# Reshaping a Minibinder Against Ribonuclease H

The starting design is a 71-residue minibinder that lays its third strand alongside a strand of ribonuclease H, an enzyme that cuts the RNA of RNA–DNA hybrids. All structures and outcomes here come from computational prediction, and real binding may differ.

Target sequence: MSASDNSISLPTTYTDYSIYTDGACSGNPGPGGWGAVILYWHGNSVNHRLYEFGGQPVTTNNRMELAAAINGISVLKASDGFDPALPIKLYSDSQYLILGMSGRLTKWKADGWRTSAKQPVKNREIWEKLCEVAQGLNIDWQWVKAHSGNPLNERADALANEGMTPFRLSAAA

Starting design: MLDIRESIEIDGDRVKFTIDIHDPDTNSNRIHEFEVLLSNYDSVDDALVDVADRGYVKIRRVLEEDRERRR

The two are predicted to dock like this:
Amino acid sequence: MSASDNSISLPTTYTDYSIYTDGACSGNPGPGGWGAVILYWHGNSVNHRLYEFGGQPVTTNNRMELAAAINGISVLKASDGFDPALPIKLYSDSQYLILGMSGRLTKWKADGWRTSAKQPVKNREIWEKLCEVAQGLNIDWQWVKAHSGNPLNERADALANEGMTPFRLSAAA
Amino acid sequence: MLDIRESIEIDGDRVKFTIDIHDPDTNSNRIHEFEVLLSNYDSVDDALVDVADRGYVKIRRVLEEDRERRR
């Protein structure tokens, strides 16, 4: 048996990535938080997990859902050994996010960022940032229902609430 | 200045090295969790060295990036 460089310094050759996101907000508008869980897969194993969270003092739930996706994708892109050609599955229980990325965004861009009712699309600047960070990546946007019992969805929710906590406490004072 | 905390946890066959990074300047929070399986190593010592090395390489890179941002 050997303590060779191969056994100590295993290559970080990943096969794919997963991102679980959630946003939270106390009030609308009000203090909010976002959370993301990033999994780095090596075949059927995960040997690196990243948990990220933050918050804002006055925001909305939809803005925090988008922020979670933006920050999750951004930190994944900045990771050592990130390969943009590998598949990424992004999981969210936000219909706002998933419907936006799965179809509505294309129509918004074609229509000059106006809804079918000819009103300006809300949160356009955040949607544009999401498009920018997602550009060139192989992302499969997966809707997940609440109450599925998936520990990673629950962890993303917990991170979002943790991110919101400092701003809730400041607002209550 | 970054606030970095690390810990090691052993849960059965799994050894986890965790790095908790808080940047008060950007109010950002990141937690890196590296994991190895004891059963993939000839000894517990080899597993501990490997997972800790991954953690400290990450800490070094985070510190280098932070210095470059600050000049």

Residues belong to the binder unless marked as the target's. Asn29, Ile31, Glu33 and Glu35 form backbone hydrogen bonds with target Phe53, Tyr51, Arg49 and Asn47, respectively. From the helix, Lys58 and Arg61 reach target Asp80. Each mutant is built on the best design so far, the incumbent, and compared with it.

## 1. F34W and K58F

Problem: Phe34 rests against target His48, and Lys58 forms a salt bridge with target Asp80. What do larger aromatics at both positions do?

Solution: The calculation disfavors them and finds no reliable placement for the binder. Either added bulk or lost charge could be responsible.

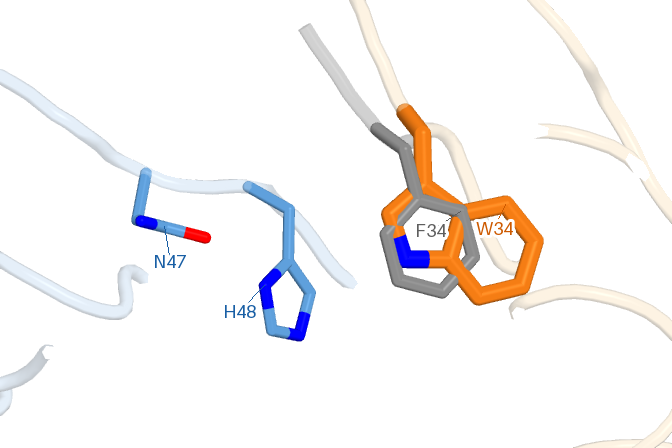
F34W near target Asn47 and His48, with the old side chain gray, the new one orange and target residues blue. These views use one predicted model apiece and draw its polar contacts as dashes; the discussion ignores those that don't recur across predictions.

## 2. R30N and K58H

Problem: Arg30 lies against target Glu52, while Lys58 pairs with target Asp80. Can shorter polar residues serve?

Solution: This mutant is strongly disfavored, and its position on the target is uncertain. Removing two positive charges near acidic residues is a plausible cause.

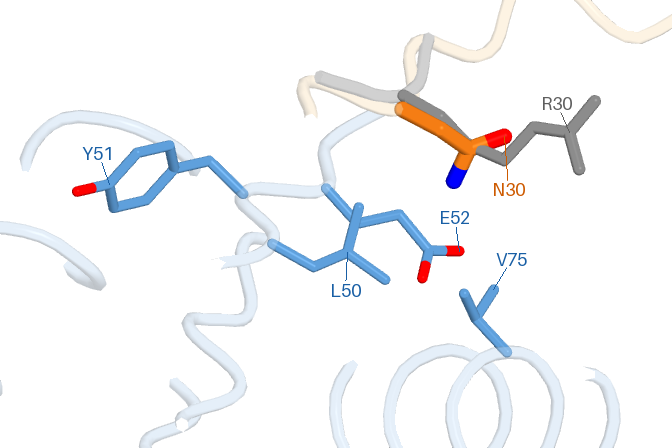
R30N with target Leu50, Tyr51, Glu52 and Val75.

## 3. E33D and E35R

Problem: Both glutamates form salt bridges with target Arg49, and Glu33 also hydrogen-bonds to target Tyr51. What if one shortens and the other reverses charge?

Solution: The calculation strongly disfavors the pair, and no dependable complex emerges. Arg35 may repel target Arg49, though the substitutions cannot be separated.

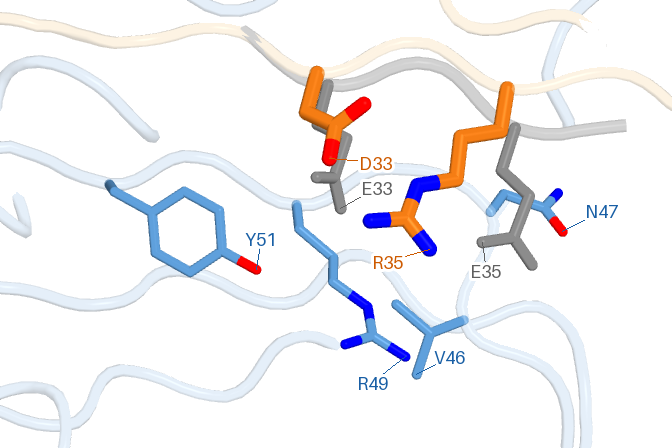
E33D and E35R with target Asn47, Arg49 and Tyr51.

## 4. P24H

Problem: Pro24 sits in a loop with no lasting target contact. Does histidine make a difference?

Solution: The calculation is indifferent. His24 likewise stays clear of the target.

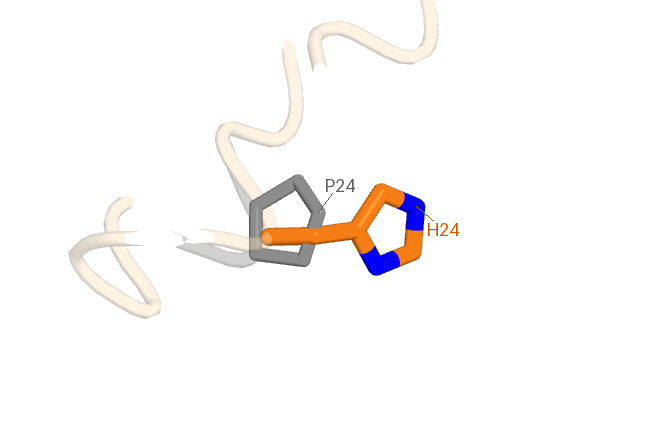
P24H, with no target residue near enough to draw.

## 5. D50E and R61Q

Problem: On the helix, Asp50 has no regular partner, while Arg61 forms a salt bridge with target Asp80. How do a longer acid and a neutral amide fare?

Solution: They are disfavored, leaving the binding mode unresolved. Glutamine cannot form that salt bridge, but Glu50 may also contribute.

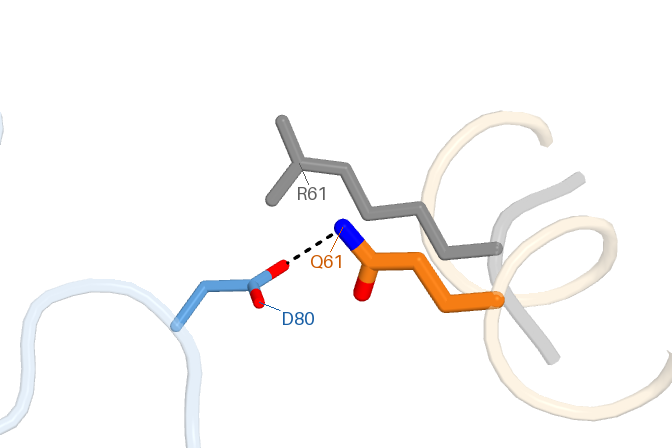
R61Q with target Asp80.

## 6. E33D and D50E

Problem: Glu33 engages target Arg49 and Tyr51, and Asp50 has no consistent contact. What follows from exchanging their lengths?

Solution: Although every charge is preserved, the mutant is strongly disfavored and cannot be placed reliably. Side-chain reach may matter at one position or both.

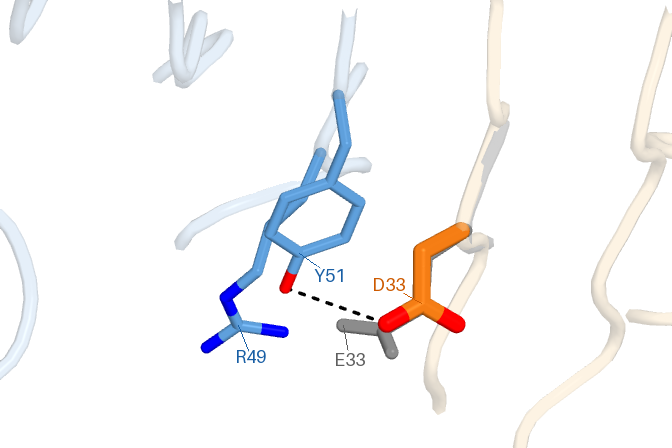
E33D with target Arg49 and Tyr51.

## 7. R54T

Problem: Arg54, on the helix, only grazes target Leu10 and Asn47. What does a short, branched threonine do here?

Solution: It is strongly favored by the calculation, and this mutant becomes the incumbent. Thr54 and Val36 now pack against target Leu10, Asp50 hydrogen-bonds to that leucine's backbone, and Glu35 adds a hydrogen bond with target Asn47. The smaller side chain probably lets the target's loop settle against the binder.

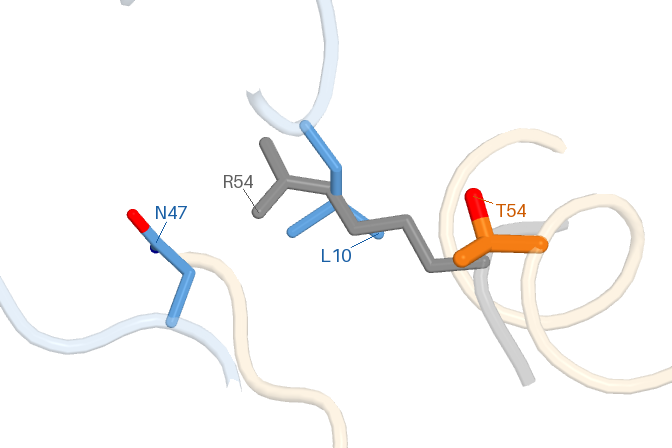
R54T with target Leu10 and Asn47.

## 8. S28I and D53N

Problem: Ser28, on the third strand, brushes target Phe53, and helical Asp53 makes no lasting contact. What do isoleucine and asparagine bring?

Solution: The calculation strongly favors the pair, and both are carried forward. Ile28 packs against target Trp34 and Glu52, while Asn53 remains unengaged. Arg30 gains a salt bridge with target Glu52 and contact with target Val75, and Phe34 reaches target Leu10. Hydrophobic packing by Ile28 is the likelier explanation, but it is not tested alone.

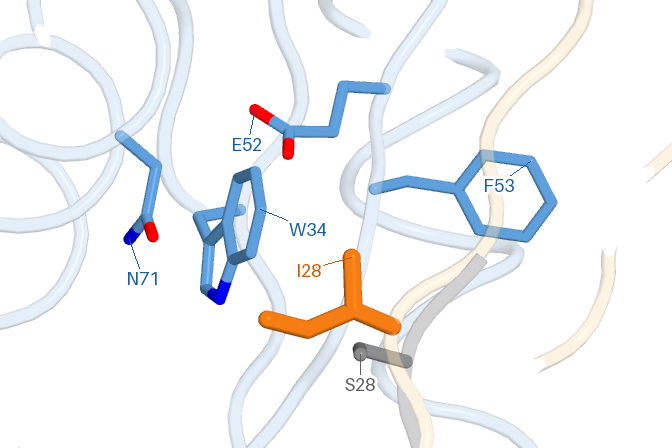
S28I with target Trp34, Glu52 and Phe53.

## 9. F34W and E35D

Problem: Phe34 touches target Leu10 and His48, and Glu35 bonds with target Asn47 and Arg49. What if the ring grows and the acid shrinks?

Solution: The result is strongly disfavored. Trp34 keeps both contacts, and Asp35 keeps the strand pairing and salt bridge but loses the extra hydrogen bond with target Asn47. Glu33 regains its salt bridge to target Arg49, and Arg61 bonds to the backbone of target Ala78. These shifts hardly explain so large a decline.

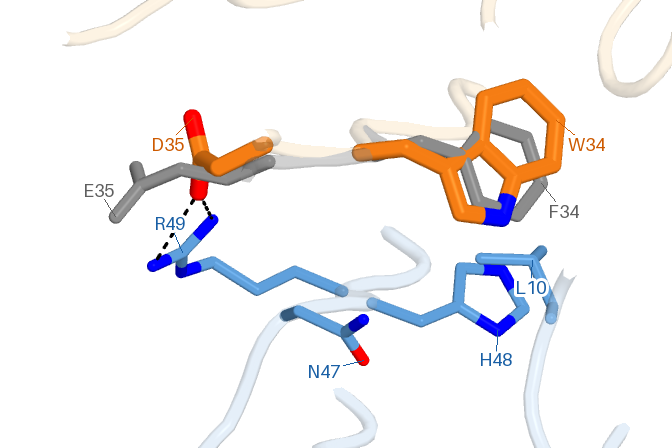
E35D and F34W with target Leu10, Asn47, His48 and Arg49.

## 10. R30L and F34Y

Problem: Arg30 contacts target Glu52 and Val75, and Phe34 meets target Leu10 and His48. How do leucine and tyrosine compare?

Solution: The calculation has no clear preference. Leu30 packs against target Leu50 and Glu52, Tyr34 keeps phenylalanine's contacts, and Ile28 loses target Glu52. New hydrophobic contact may offset the missing salt bridge.

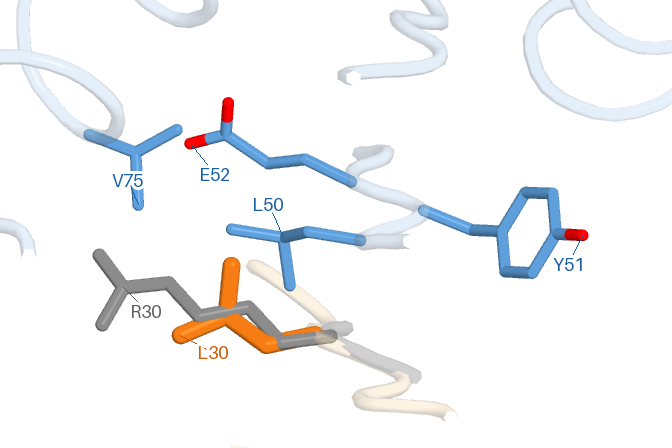
R30L with target Leu50, Glu52 and Val75.

## 11. N29F

Problem: Asn29 pairs with target Phe53 through its backbone and also lies against it. Does an aromatic side chain change anything?

Solution: The mutant is neither favored nor disfavored. Phe29 keeps both interactions, though Phe34 slips off target Leu10. The backbone seems to do most of the work at position 29.

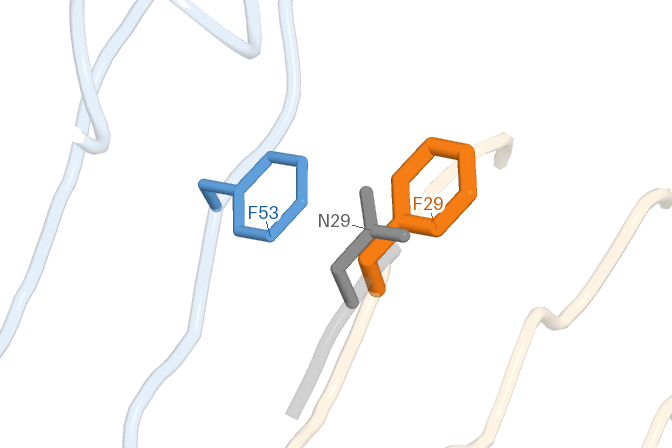
N29F with target Phe53.

## 12. E33D and V57L

Problem: Glu33 now pairs with the backbone of target Arg49 and both touches and hydrogen-bonds to target Tyr51. Helical Val57 has no regular partner. What do aspartate and leucine do?

Solution: The calculation rates this mutant level with the incumbent. Asp33 loses only the hydrogen bond to target Tyr51, and Leu57 reaches target Ala3. Unlike in mutants 3 and 6, E33D is tolerated, perhaps because the interface is broader or Leu57 compensates.

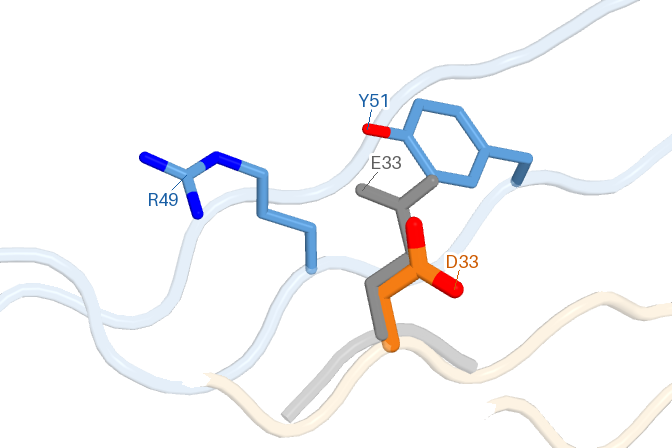
E33D with target Arg49 and Tyr51.

## 13. E35V and K58H

Problem: Glu35 and Lys58 form salt bridges with target Arg49 and Asp80, respectively. What happens with valine and histidine?

Solution: The calculation disfavors them. Val35 retains the hydrogen bonds with target Asn47, but His58 disengages. Both salt bridges vanish, which probably accounts for the decline.

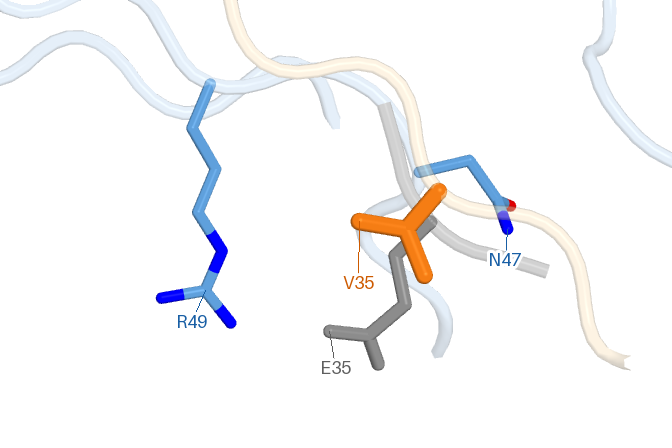
E35V with target Asn47 and Arg49.

## 14. H32Y

Problem: His32, midway along the third strand, hydrogen-bonds to target His48 and packs against target Leu50. Can tyrosine fill that role?

Solution: Tyrosine is strongly disfavored. It still touches target Leu50, but the bond to target His48 disappears, as do Glu35's hydrogen bonds with target Asn47. The larger ring may pry open the end of the strand pairing.

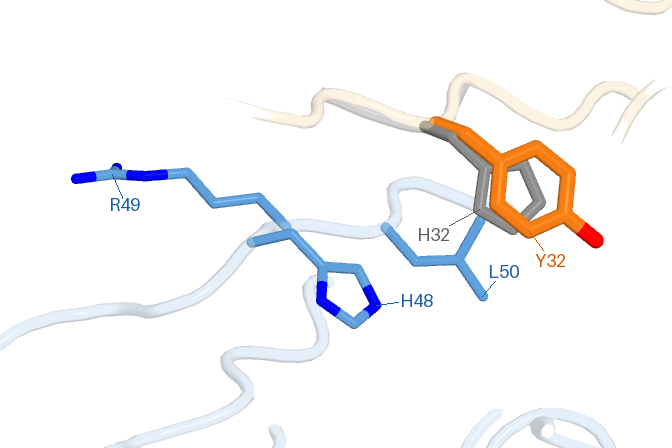
H32Y with target His48, Arg49 and Leu50.

## 15. F34Y and R61A

Problem: Phe34 contacts target Leu10 and His48, and Arg61 pairs with target Asp80. What comes of adding a hydroxyl and trimming the arginine?

Solution: In the calculation, little changes. Tyr34 trades contact with target Leu10 for a hydrogen bond to target His48, and Ala61 loses touch with the target. Arg61's salt bridge appears dispensable here, unless Tyr34 makes up for it.

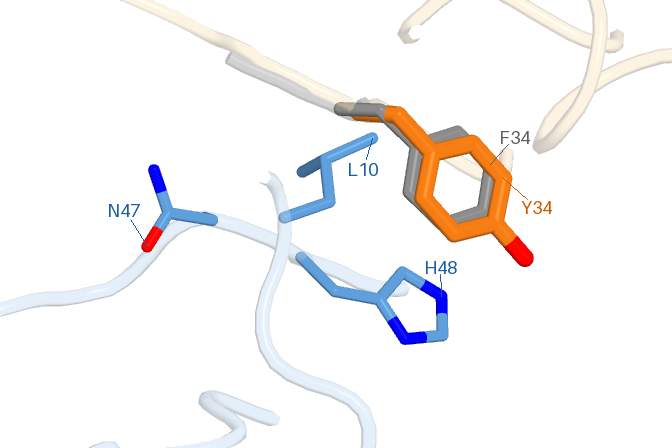
F34Y with target Leu10, Asn47 and His48.

## 16. I28T and T54R

Problem: Ile28 packs against target Trp34 and Glu52, and Thr54 against target Leu10. How do threonine at 28 and the original arginine at 54 fare?

Solution: Together they are strongly disfavored. Thr28 keeps only target Trp34. Arg54 touches target Leu10, but Phe34 no longer does. As mutant 7 suggests, arginine may crowd this spot, though Thr28 could share the blame.

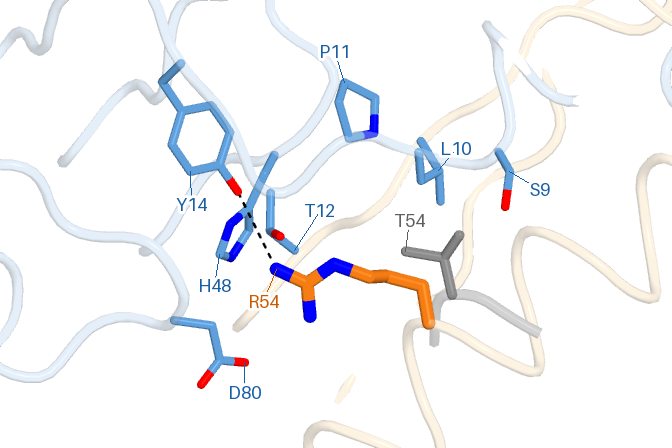
T54R with target Ser9, Leu10, Pro11 and His48.

## 17. K16I and D50V

Problem: Lys16, on the second strand, has no lasting target contact, and Asp50 just skims target Ile8. What do two hydrophobic substitutions do?

Solution: The calculation favors them, giving a new incumbent. Val50 packs against target Ser9 and Leu10, while Ile16 stays out of the interface. Asn53 now touches target Ile8 and hydrogen-bonds to target Ser9. These gains seem to outweigh the loss of Glu35's extra bond with target Asn47 and Arg14's approach to the like-charged target Arg49. Valine plausibly suits this largely nonpolar loop, although Ile16 may help indirectly.

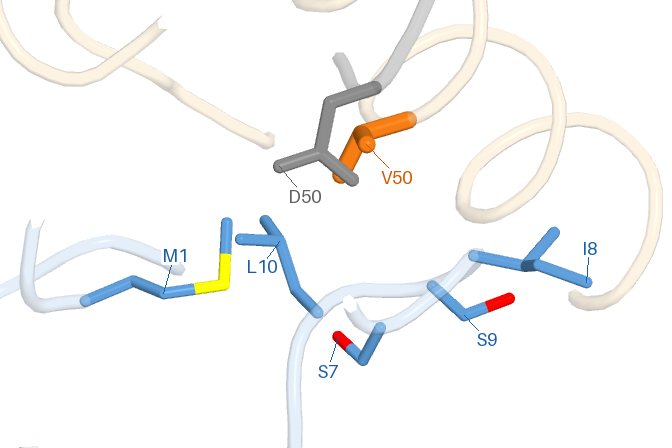
D50V with target Ile8, Ser9 and Leu10.

## 18. H32F

Problem: His32 still bonds to target His48 and touches target Leu50. What about phenylalanine, a ring with no polar atoms?

Solution: It is strongly disfavored by the calculation. Phe32 keeps target Leu50 but cannot hydrogen-bond to target His48. Arg14 leaves target Arg49, but Glu35 loses both its salt bridge there and its pairing with target Asn47. With tyrosine also disfavored, histidine's compact, polar ring appears to hold the strands together.

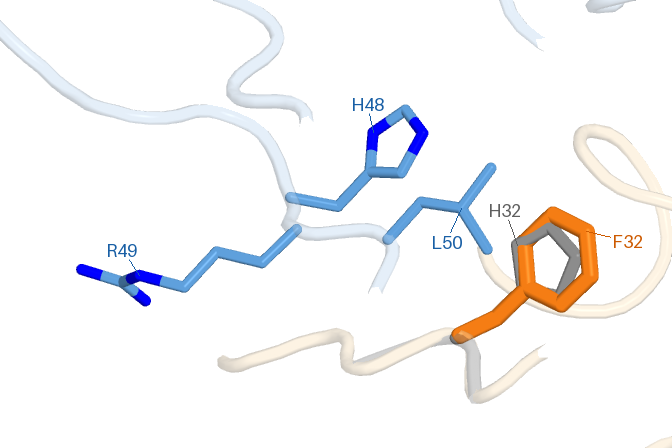
H32F with target His48, Arg49 and Leu50.

## The final design

The overall best is mutant 17, carrying K16I, S28I, D50V, D53N and R54T. The calculation strongly favors it over the start and predicts its interface with confidence.

Final design: MLDIRESIEIDGDRVIFTIDIHDPDTNINRIHEFEVLLSNYDSVDDALVVVANTGYVKIRRVLEEDRERRR

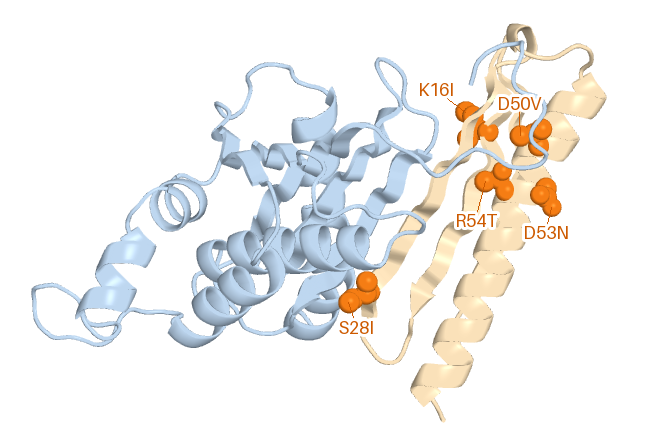
The final complex, with the target pale blue, the binder pale orange and side chains that differ from the start as orange spheres.

## What this target wants

The predictions favor a binder strand paired, through positions 29, 31, 33 and 35, with the target's stretch from Asn47 to Phe53. Along it they favor histidine at 32 for target His48, glutamate at 35 for target Arg49, and phenylalanine or tyrosine at 34. Compact side chains on the helix, Thr54 and Val50, suit the loop around target Leu10, and hydrophobic Ile28 suits target Trp34, although the gains at 28 and 50 each come with a second substitution. Positions 24 and 29 tolerate the replacements tried, as do 30, 33 and 61 in some combinations.

The clearest things to avoid are larger aromatics at 32 and arginine at 54. Every mutant with tryptophan at 34, or without Glu35 or Lys58, is also disfavored, but none of those substitutions is tested alone.